Q: The target is the oxygen regulatory protein NreC from Planctomycetota, possibly a single domain of it: MRIVIASEESTTRAAIGMLIAAQPDFELAGEVADITDLLLTVKTERPDLVVLDWDVLGKRIDTLQALLELFDAPPLIIALSVHEEARAAAFDSGVAGFAYKGAPPSQLLETIREAQRAR

The starting design is a 72-residue minibinder: SKEEEIDKFLEEMKEEYGLSEEQMKQLKKILSKYFDIFSEEQREDFVRIFVKFRNLSDEKAYKKFLKKLGKQ

Modelled complex:
């Protein structure tokens, strides 16, 4: 599975990048800080899934989802947030999963694998 | 009608951003799903990000072409 990380927070990108790179079944296909670079990376790298930092990019999710319709096979989106209360809004926006930043790393990994299996 | 509202909005955006007819078709197709969901600000934000994405996509291709020329 080829995964891109989208977050303006460099520490978050680095931590999630290391976690994904350690998994034999995952490939880190890119790291981006904003929606425009995400779209460029989707065009060039054709990732299967995006881990989206909801705390910085969630307010742009409707715009991102609309722009992802430019692509025939848009990636799945996993929302990542320090706010558990964001879960309902994230799913209403069409994300494939949600993970709490305060949870153990295994929660994000299982969320990604569950989204992959539901495809 | 909704179609007429979308067309009017896109004509305004065409003048502001210099959109091609193909870009107008792409934006209209997407906006038929999202126009009523978006606020007025979100509609403009959507077009602005679309244009930025397209310009940067073209710029990367152009920079790659220039790099090839510089290696002559």
């Amino acid at each position: 599975m080829r995964i891109v990380i989208a977050s303006e927070e460099s520490t978050t990108r680095a931590a999630i990048g290391m976690l994904i790179a350690a998994q034999p079944d995952f490939e880190l296909a890119g790291e981006v800080a904003d929606i425009t670079d995400l779209l460029l990376t989707v065009k060039t790298e054709r990732p299967d899934l995006v881990v989206l930092d909801w705390d910085v990019l969630g307010k742009r999710i409707d715009t991102l989802q609309a722009l992802l319709e430019l692509f025939d096979a848009p990636p799945l989106i996993i929302a990542l947030s320090v706010h558990e209360e964001a879960r309902a809004a994230a799913f209403d926006s069409g994300v494939a999963g949600f993970a709490y930043k305060g949870a153990p790393p295994s929660q994000l990994l299982e969320t990604i694998r569950e989204a992959q299996r539901a495809r | 009608s909704k179609e007429e509202e979308i067309d009017k909005f896109l004509e305004e955006m065409k003048e502001e951003y210099g959109l091609s007819e193909e870009q107008m078709k792409q934006l209209k197709k997407i906006l038929s799903k999202y126009f009523d969901i978006f606020s007025e600000e979100q509609r403009e934000d959507f077009v602005r990000i679309f244009v930025k994405f397209r310009n940067l996509s073209d710029e990367k291709a152009y920079k790659k072409f220039l790099k090839k020329l510089g290696k002559q």

Where does it sit?

A: Its second and third helices cover a hydrophobic patch formed by target Leu39, Leu40, Ala66, Leu67 and Leu70, bordered by the charged Lys43, Arg60, Asp62 and Glu69. All structures and binding effects here are computed, not measured. Each variant is compared with the reference, the best design so far.

Q: What do Y34W and K71R do together?

A: The variant comes out far ahead in the prediction and becomes the reference. Binder Tyr34, in helix 2, lies against target Ala66 and Glu69 and hydrogen-bonds to the latter. Tryptophan keeps all this, and its larger ring also reaches target Asp62 and Gln65. Binder Gln26 gains contact with target Leu70. Binder position 71 has no steady contact either way, so tryptophan is the likelier cause, though it is not tested alone.

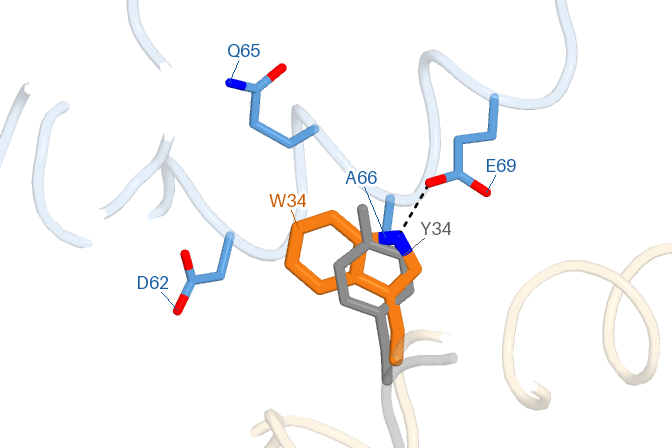
Y34W, with the old side chain gray, the new one orange, and target Asp62, Gln65, Ala66 and Glu69 blue. Each close-up shows one of several predicted models, with close polar atoms joined by dashes; the text goes by what most predictions agree on, which may be fewer bonds.

Q: What about K33S, F50L and F53Q?

A: They are expected to hurt badly, and the binder can no longer be placed reliably. In the reference, binder Lys33 forms a salt bridge with target Glu69, binder Phe50 rests on target Leu67 and Leu70, and binder Phe53 covers target Leu39, Leu40, Lys43 and Leu70. Losing the charge or either ring could be responsible.

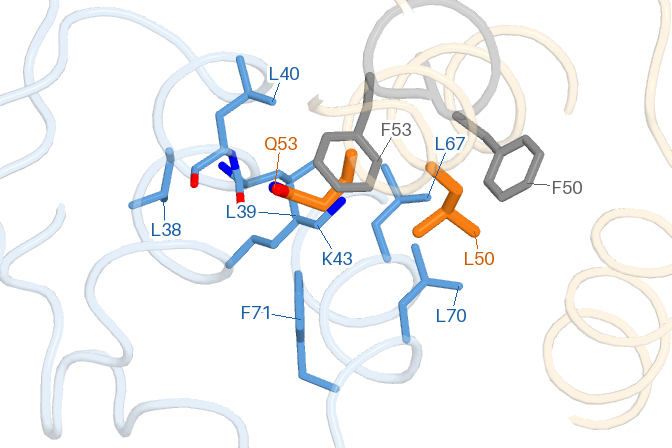
F53Q and F50L laid onto the earlier pose, near target Leu39, Leu40, Lys43, Leu67 and Leu70.

Q: How does I49N fare?

A: It falls far behind in the prediction, with no dependable binding arrangement. Binder Ile49, in helix 3, sits against target Leu67, and a polar amide is probably a poor partner for that hydrocarbon.

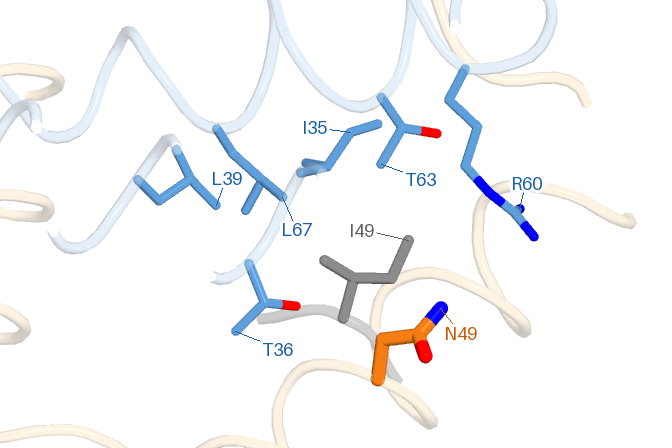
I49N laid onto the earlier pose, near target Ile35, Thr63 and Leu67.

Q: And I49M at the same position?

A: This too is expected to hurt greatly, and the placement is again uncertain. Methionine is hydrophobic but longer and more flexible, which suggests that the spot beside target Leu67 suits isoleucine's compact, branched shape.

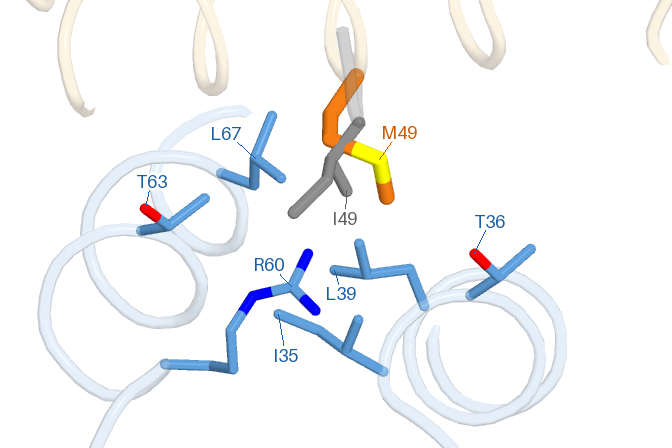
I49M near target Ile35, Thr63 and Leu67.

Q: What happens with K33A and Q42L?

A: The pair comes out far behind in the prediction, without a trustworthy pose. Alanine cannot keep binder Lys33's salt bridge to target Glu69, whereas binder Gln42 only grazes target Asp62. The lost charge is a plausible cause, but the leucine may contribute.

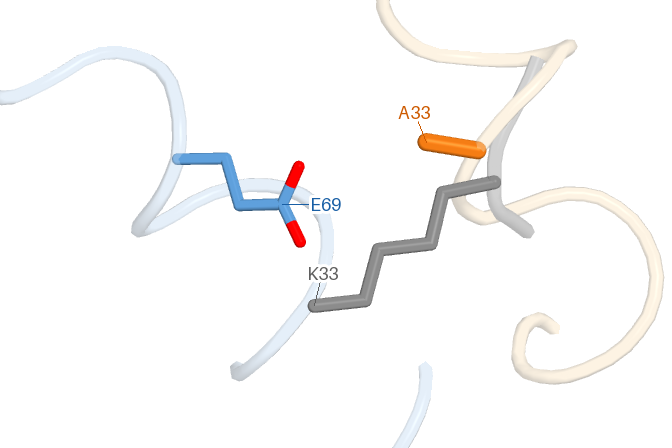
K33A laid onto the earlier pose, beside target Glu69.

Q: What does K33H do alone?

A: It is expected to hurt a great deal. The salt bridge to target Glu69 dwindles to a faint touch. Binder Gln26 and Phe50 also lose target Leu70, and binder Phe38 loses target Ala66. Histidine is shorter and mostly uncharged, so lysine's reach and charge may help seat the wider interface.

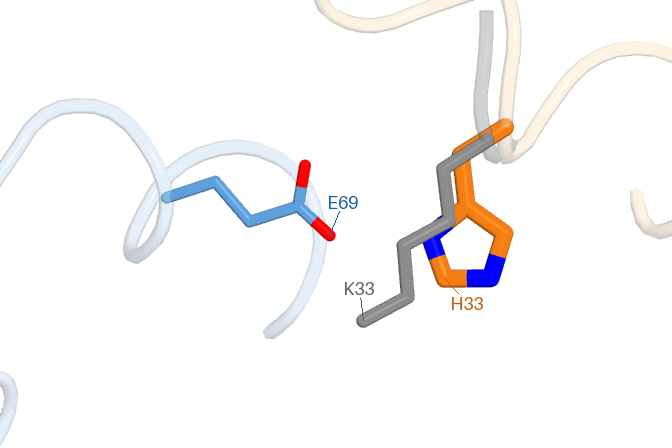
K33H beside target Glu69.

Q: How about W34R, I49M and F53W?

A: In the prediction they land far behind, and the binder's position is unresolved. The variant removes the binder's ring from target Asp62, Gln65, Ala66 and Glu69, and enlarges the one over target Leu39, Leu40 and Leu70. I49M alone already does poorly, so the other mutations cannot be judged.

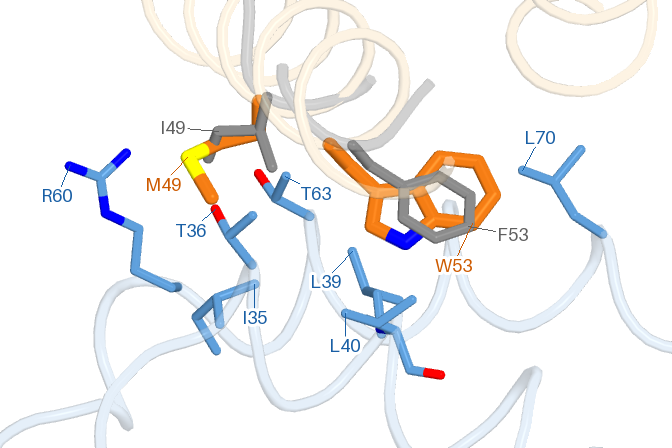
F53W and I49M near target Leu39, Leu40, Leu67 and Leu70.

Q: What is the effect of Q42G?

A: It is expected to help, and it joins the reference. Binder Gln42, early in helix 3, just brushes target Asp62, and glycine makes no lasting contact. The contacts do not explain the gain, and glycine usually makes a helix less stable.

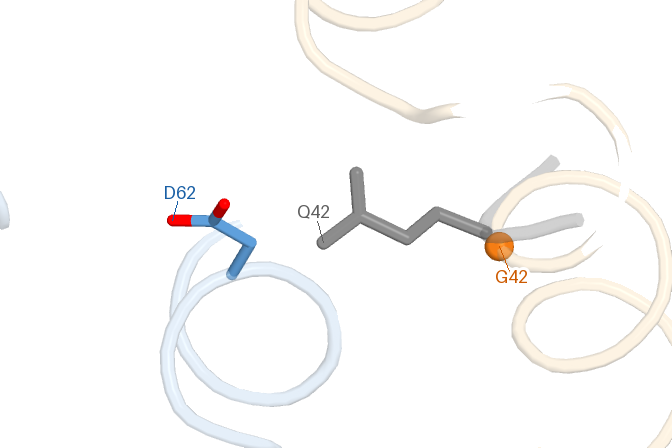
Q42G near target Asp62.

Q: And K14R with F50M?

A: That variant comes out far behind in the prediction and has no reliable pose. Binder Lys14, in helix 1, does not engage the target, while binder Phe50 presses on target Leu67 and Leu70. Trading that rigid ring for a flexible chain is the likelier cause, though the mutations are not separated.

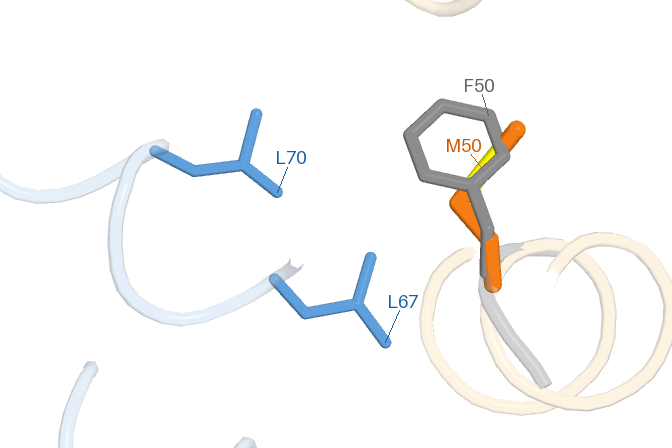
F50M beside target Leu67 and Leu70.

Q: Where does Q26K land?

A: Far behind in the prediction. Binder position 26, in helix 2, touches target Leu70 as either glutamine or lysine, so the contacts offer no explanation. A charge may be unwelcome at the edge of the hydrophobic patch.

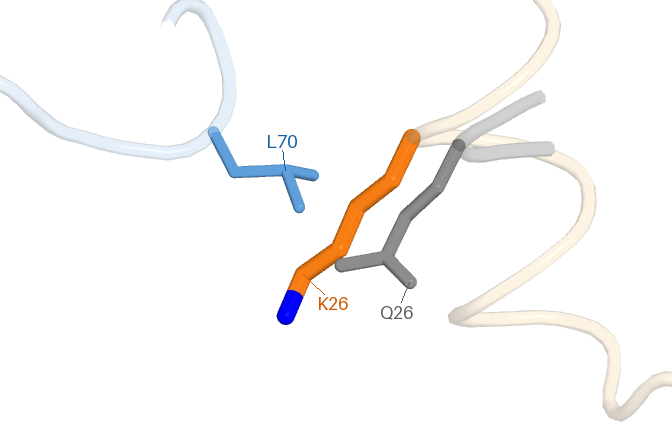
Q26K beside target Leu70.

Q: What about Q23M and K29R?

A: Together they are expected to hurt severely, leaving the binding geometry in doubt. Neither Gln23 nor Lys29, both in binder helix 2, steadily touches the target in the reference, so lost contacts at these positions cannot account for it.

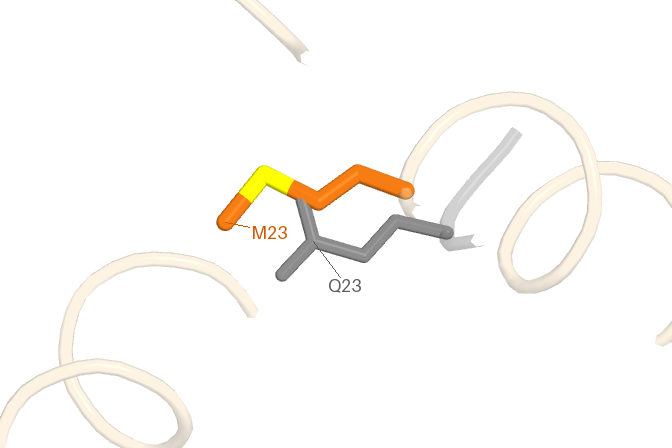
Q23M laid onto the earlier pose, with no target residue close enough to draw.

Q: How does F46K do?

A: The prediction puts it far behind and cannot settle on a placement. Binder Phe46, in helix 3, lies on target Ala66 and Leu67. Lysine would remove the ring and probably bury a charge against nonpolar side chains.

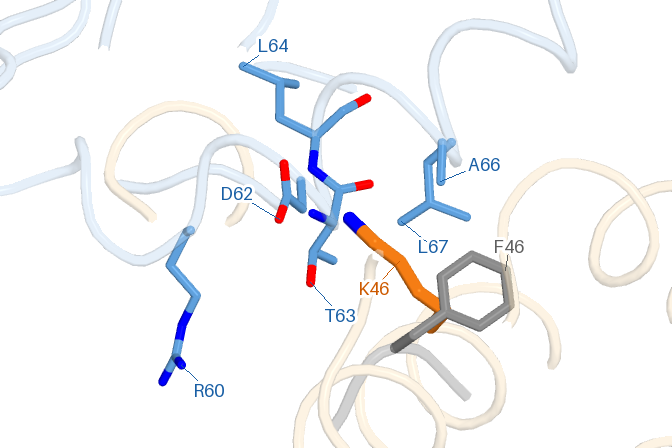
F46K laid onto the earlier pose, near target Thr63, Ala66 and Leu67.

Q: And L66R?

A: It comes out about level in the prediction and is not kept. Binder position 66, late in helix 3, has no steady target contact with either side chain.

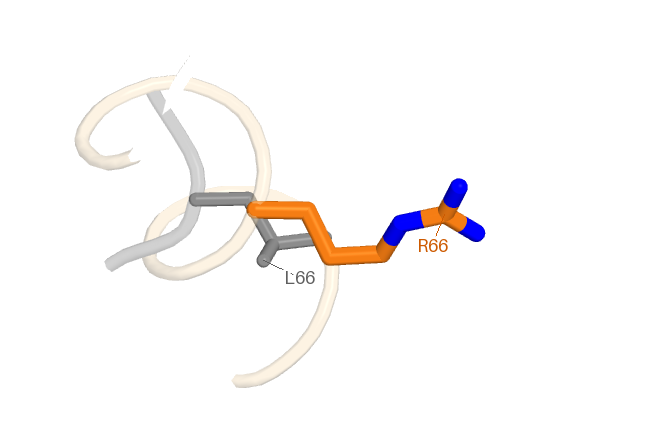
L66R, with no target residue close enough to draw.

Q: What does K68R do?

A: It is expected to make little difference, so the reference stays. The mutation preserves the positive charge at a binder position that engages the target neither before nor after.

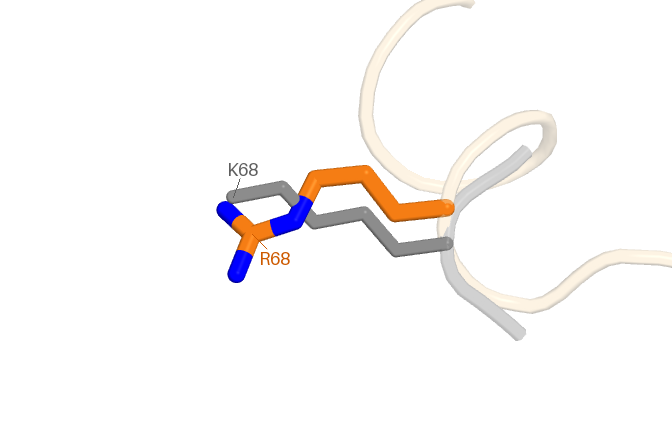
K68R, with no target residue near enough to show.

Q: How do E5K, F38L and L66R fare together?

A: They come out ahead in the prediction, and all are carried forward. Binder Phe38, in the loop between helices 2 and 3, touches target Asp62, Thr63 and Ala66, while the smaller leucine keeps only Asp62. Binder Ile30, Ile37 and Asp45 gain contact with target Glu69, Asp62 and Thr63 respectively. Binder Ile49 loses target Thr63, and binder Phe50 loses target Leu67.

A smaller loop residue may let the helices settle differently. L66R alone is neutral, but E5K, despite making no steady contact, could share the credit.

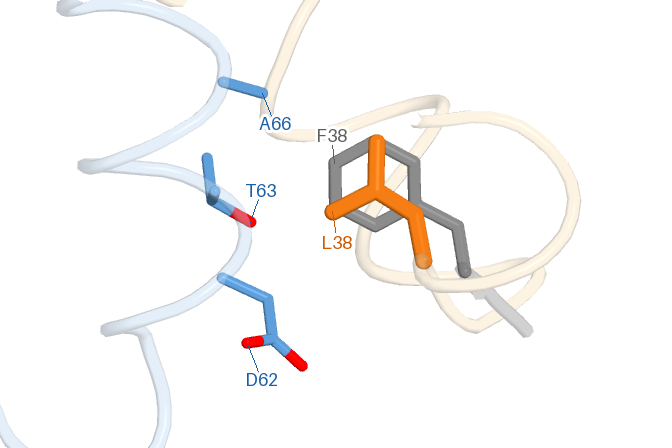
F38L near target Asp62, Thr63 and Ala66.

Q: What happens with I49M, K52Y and S57N?

A: The combination is expected to hurt substantially. Binder Met49 keeps isoleucine's contacts with target Ile35 and Leu67 and adds Thr36. Binder position 52 stays on target Thr36, and binder position 57 loses its light touch on target Leu40 and Lys43. Its earlier showing makes I49M the main suspect, despite the added contact.

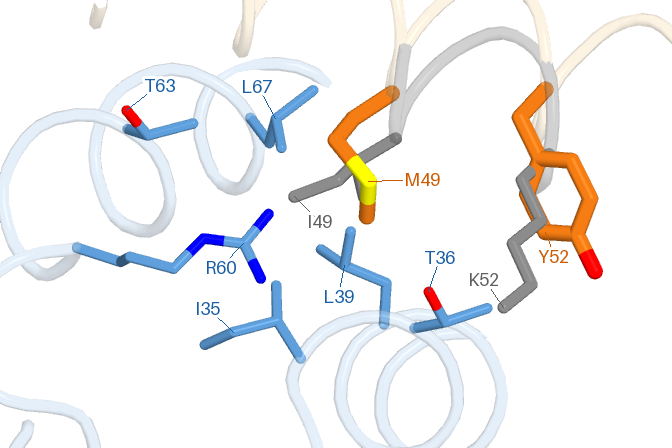
I49M and K52Y near target Ile35, Thr36 and Leu67.

Q: And F53M with K60R?

A: This variant comes out behind in the prediction. Binder Phe53 spans target Leu39, Leu40, Lys43, Leu70 and Phe71, whereas methionine reaches only Leu39. The binder's new Arg60 picks up target Leu40, apparently too little to replace the ring's broad coverage.

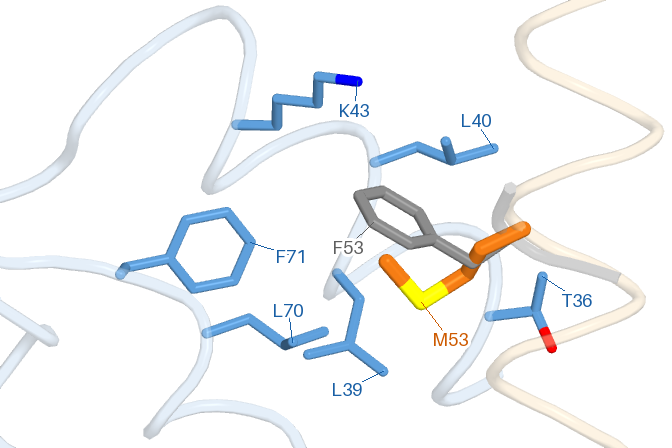
F53M near target Leu39, Leu40, Lys43, Leu70 and Phe71.

Q: What about K29R, R54M and N55R?

A: They are roughly level in the prediction and are not kept. None of the original residues has a steady target contact. Binder Arg29 now hydrogen-bonds to the backbone of target Glu69, binder Met54 skims target Leu70, and binder Arg55 stays unengaged. Binder Gln26 loses target Leu70, so gains and losses may cancel.

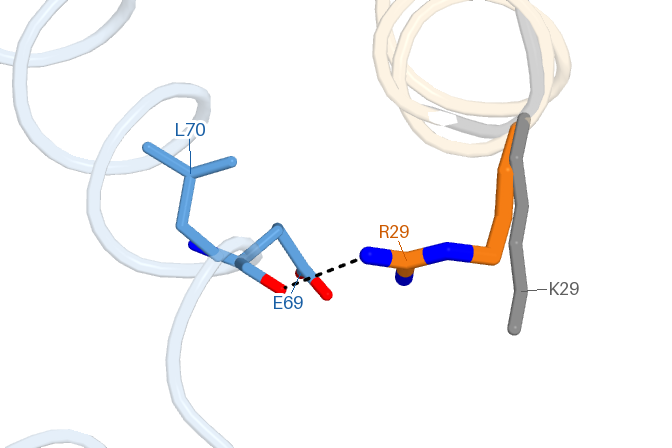
K29R near target Glu69 and Leu70.

Q: Which design is best overall?

A: The one carrying E5K, Y34W, F38L, Q42G, L66R and K71R, which comes out far ahead of the start in the prediction and has a confidently modelled interface: SKEEKIDKFLEEMKEEYGLSEEQMKQLKKILSKWFDILSEEGREDFVRIFVKFRNLSDEKAYKKFRKKLGRQ

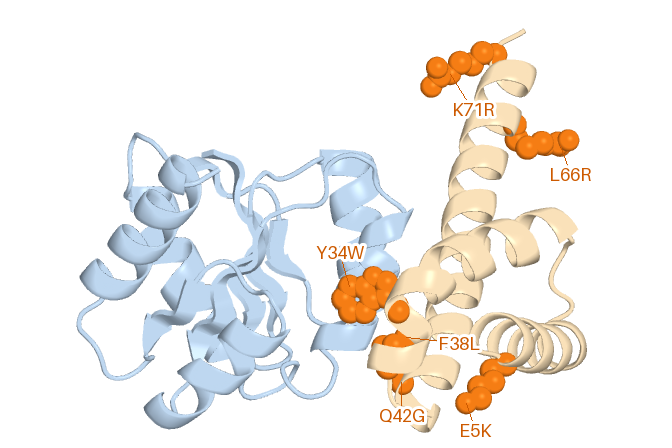
The final complex, with the target pale blue, the binder pale orange and side chains that differ from the start as orange spheres.

Q: What does this target want from a binder?

A: The predictions favor a closely fitted hydrophobic face on binder helix 3. That means aromatic Phe46, Phe50 and Phe53 over the target's leucines, and branched Ile49 against target Ile35 and Leu67. On binder helix 2, they favor a broad ring at Trp34, a long positive side chain at Lys33 to pair with target Glu69, and neutral Gln26 beside target Leu70. Smaller residues at binder positions 38 and 42 also fit. The evidence for positions 34, 38, 50 and 53 comes only from combined mutations.

The predictions argue against lysine at binder positions 26 and 46, against losing the Lys33 salt bridge, and against asparagine or even hydrophobic methionine in place of Ile49. Arginine at binder position 66 or 68, away from the interface, is expected to matter little.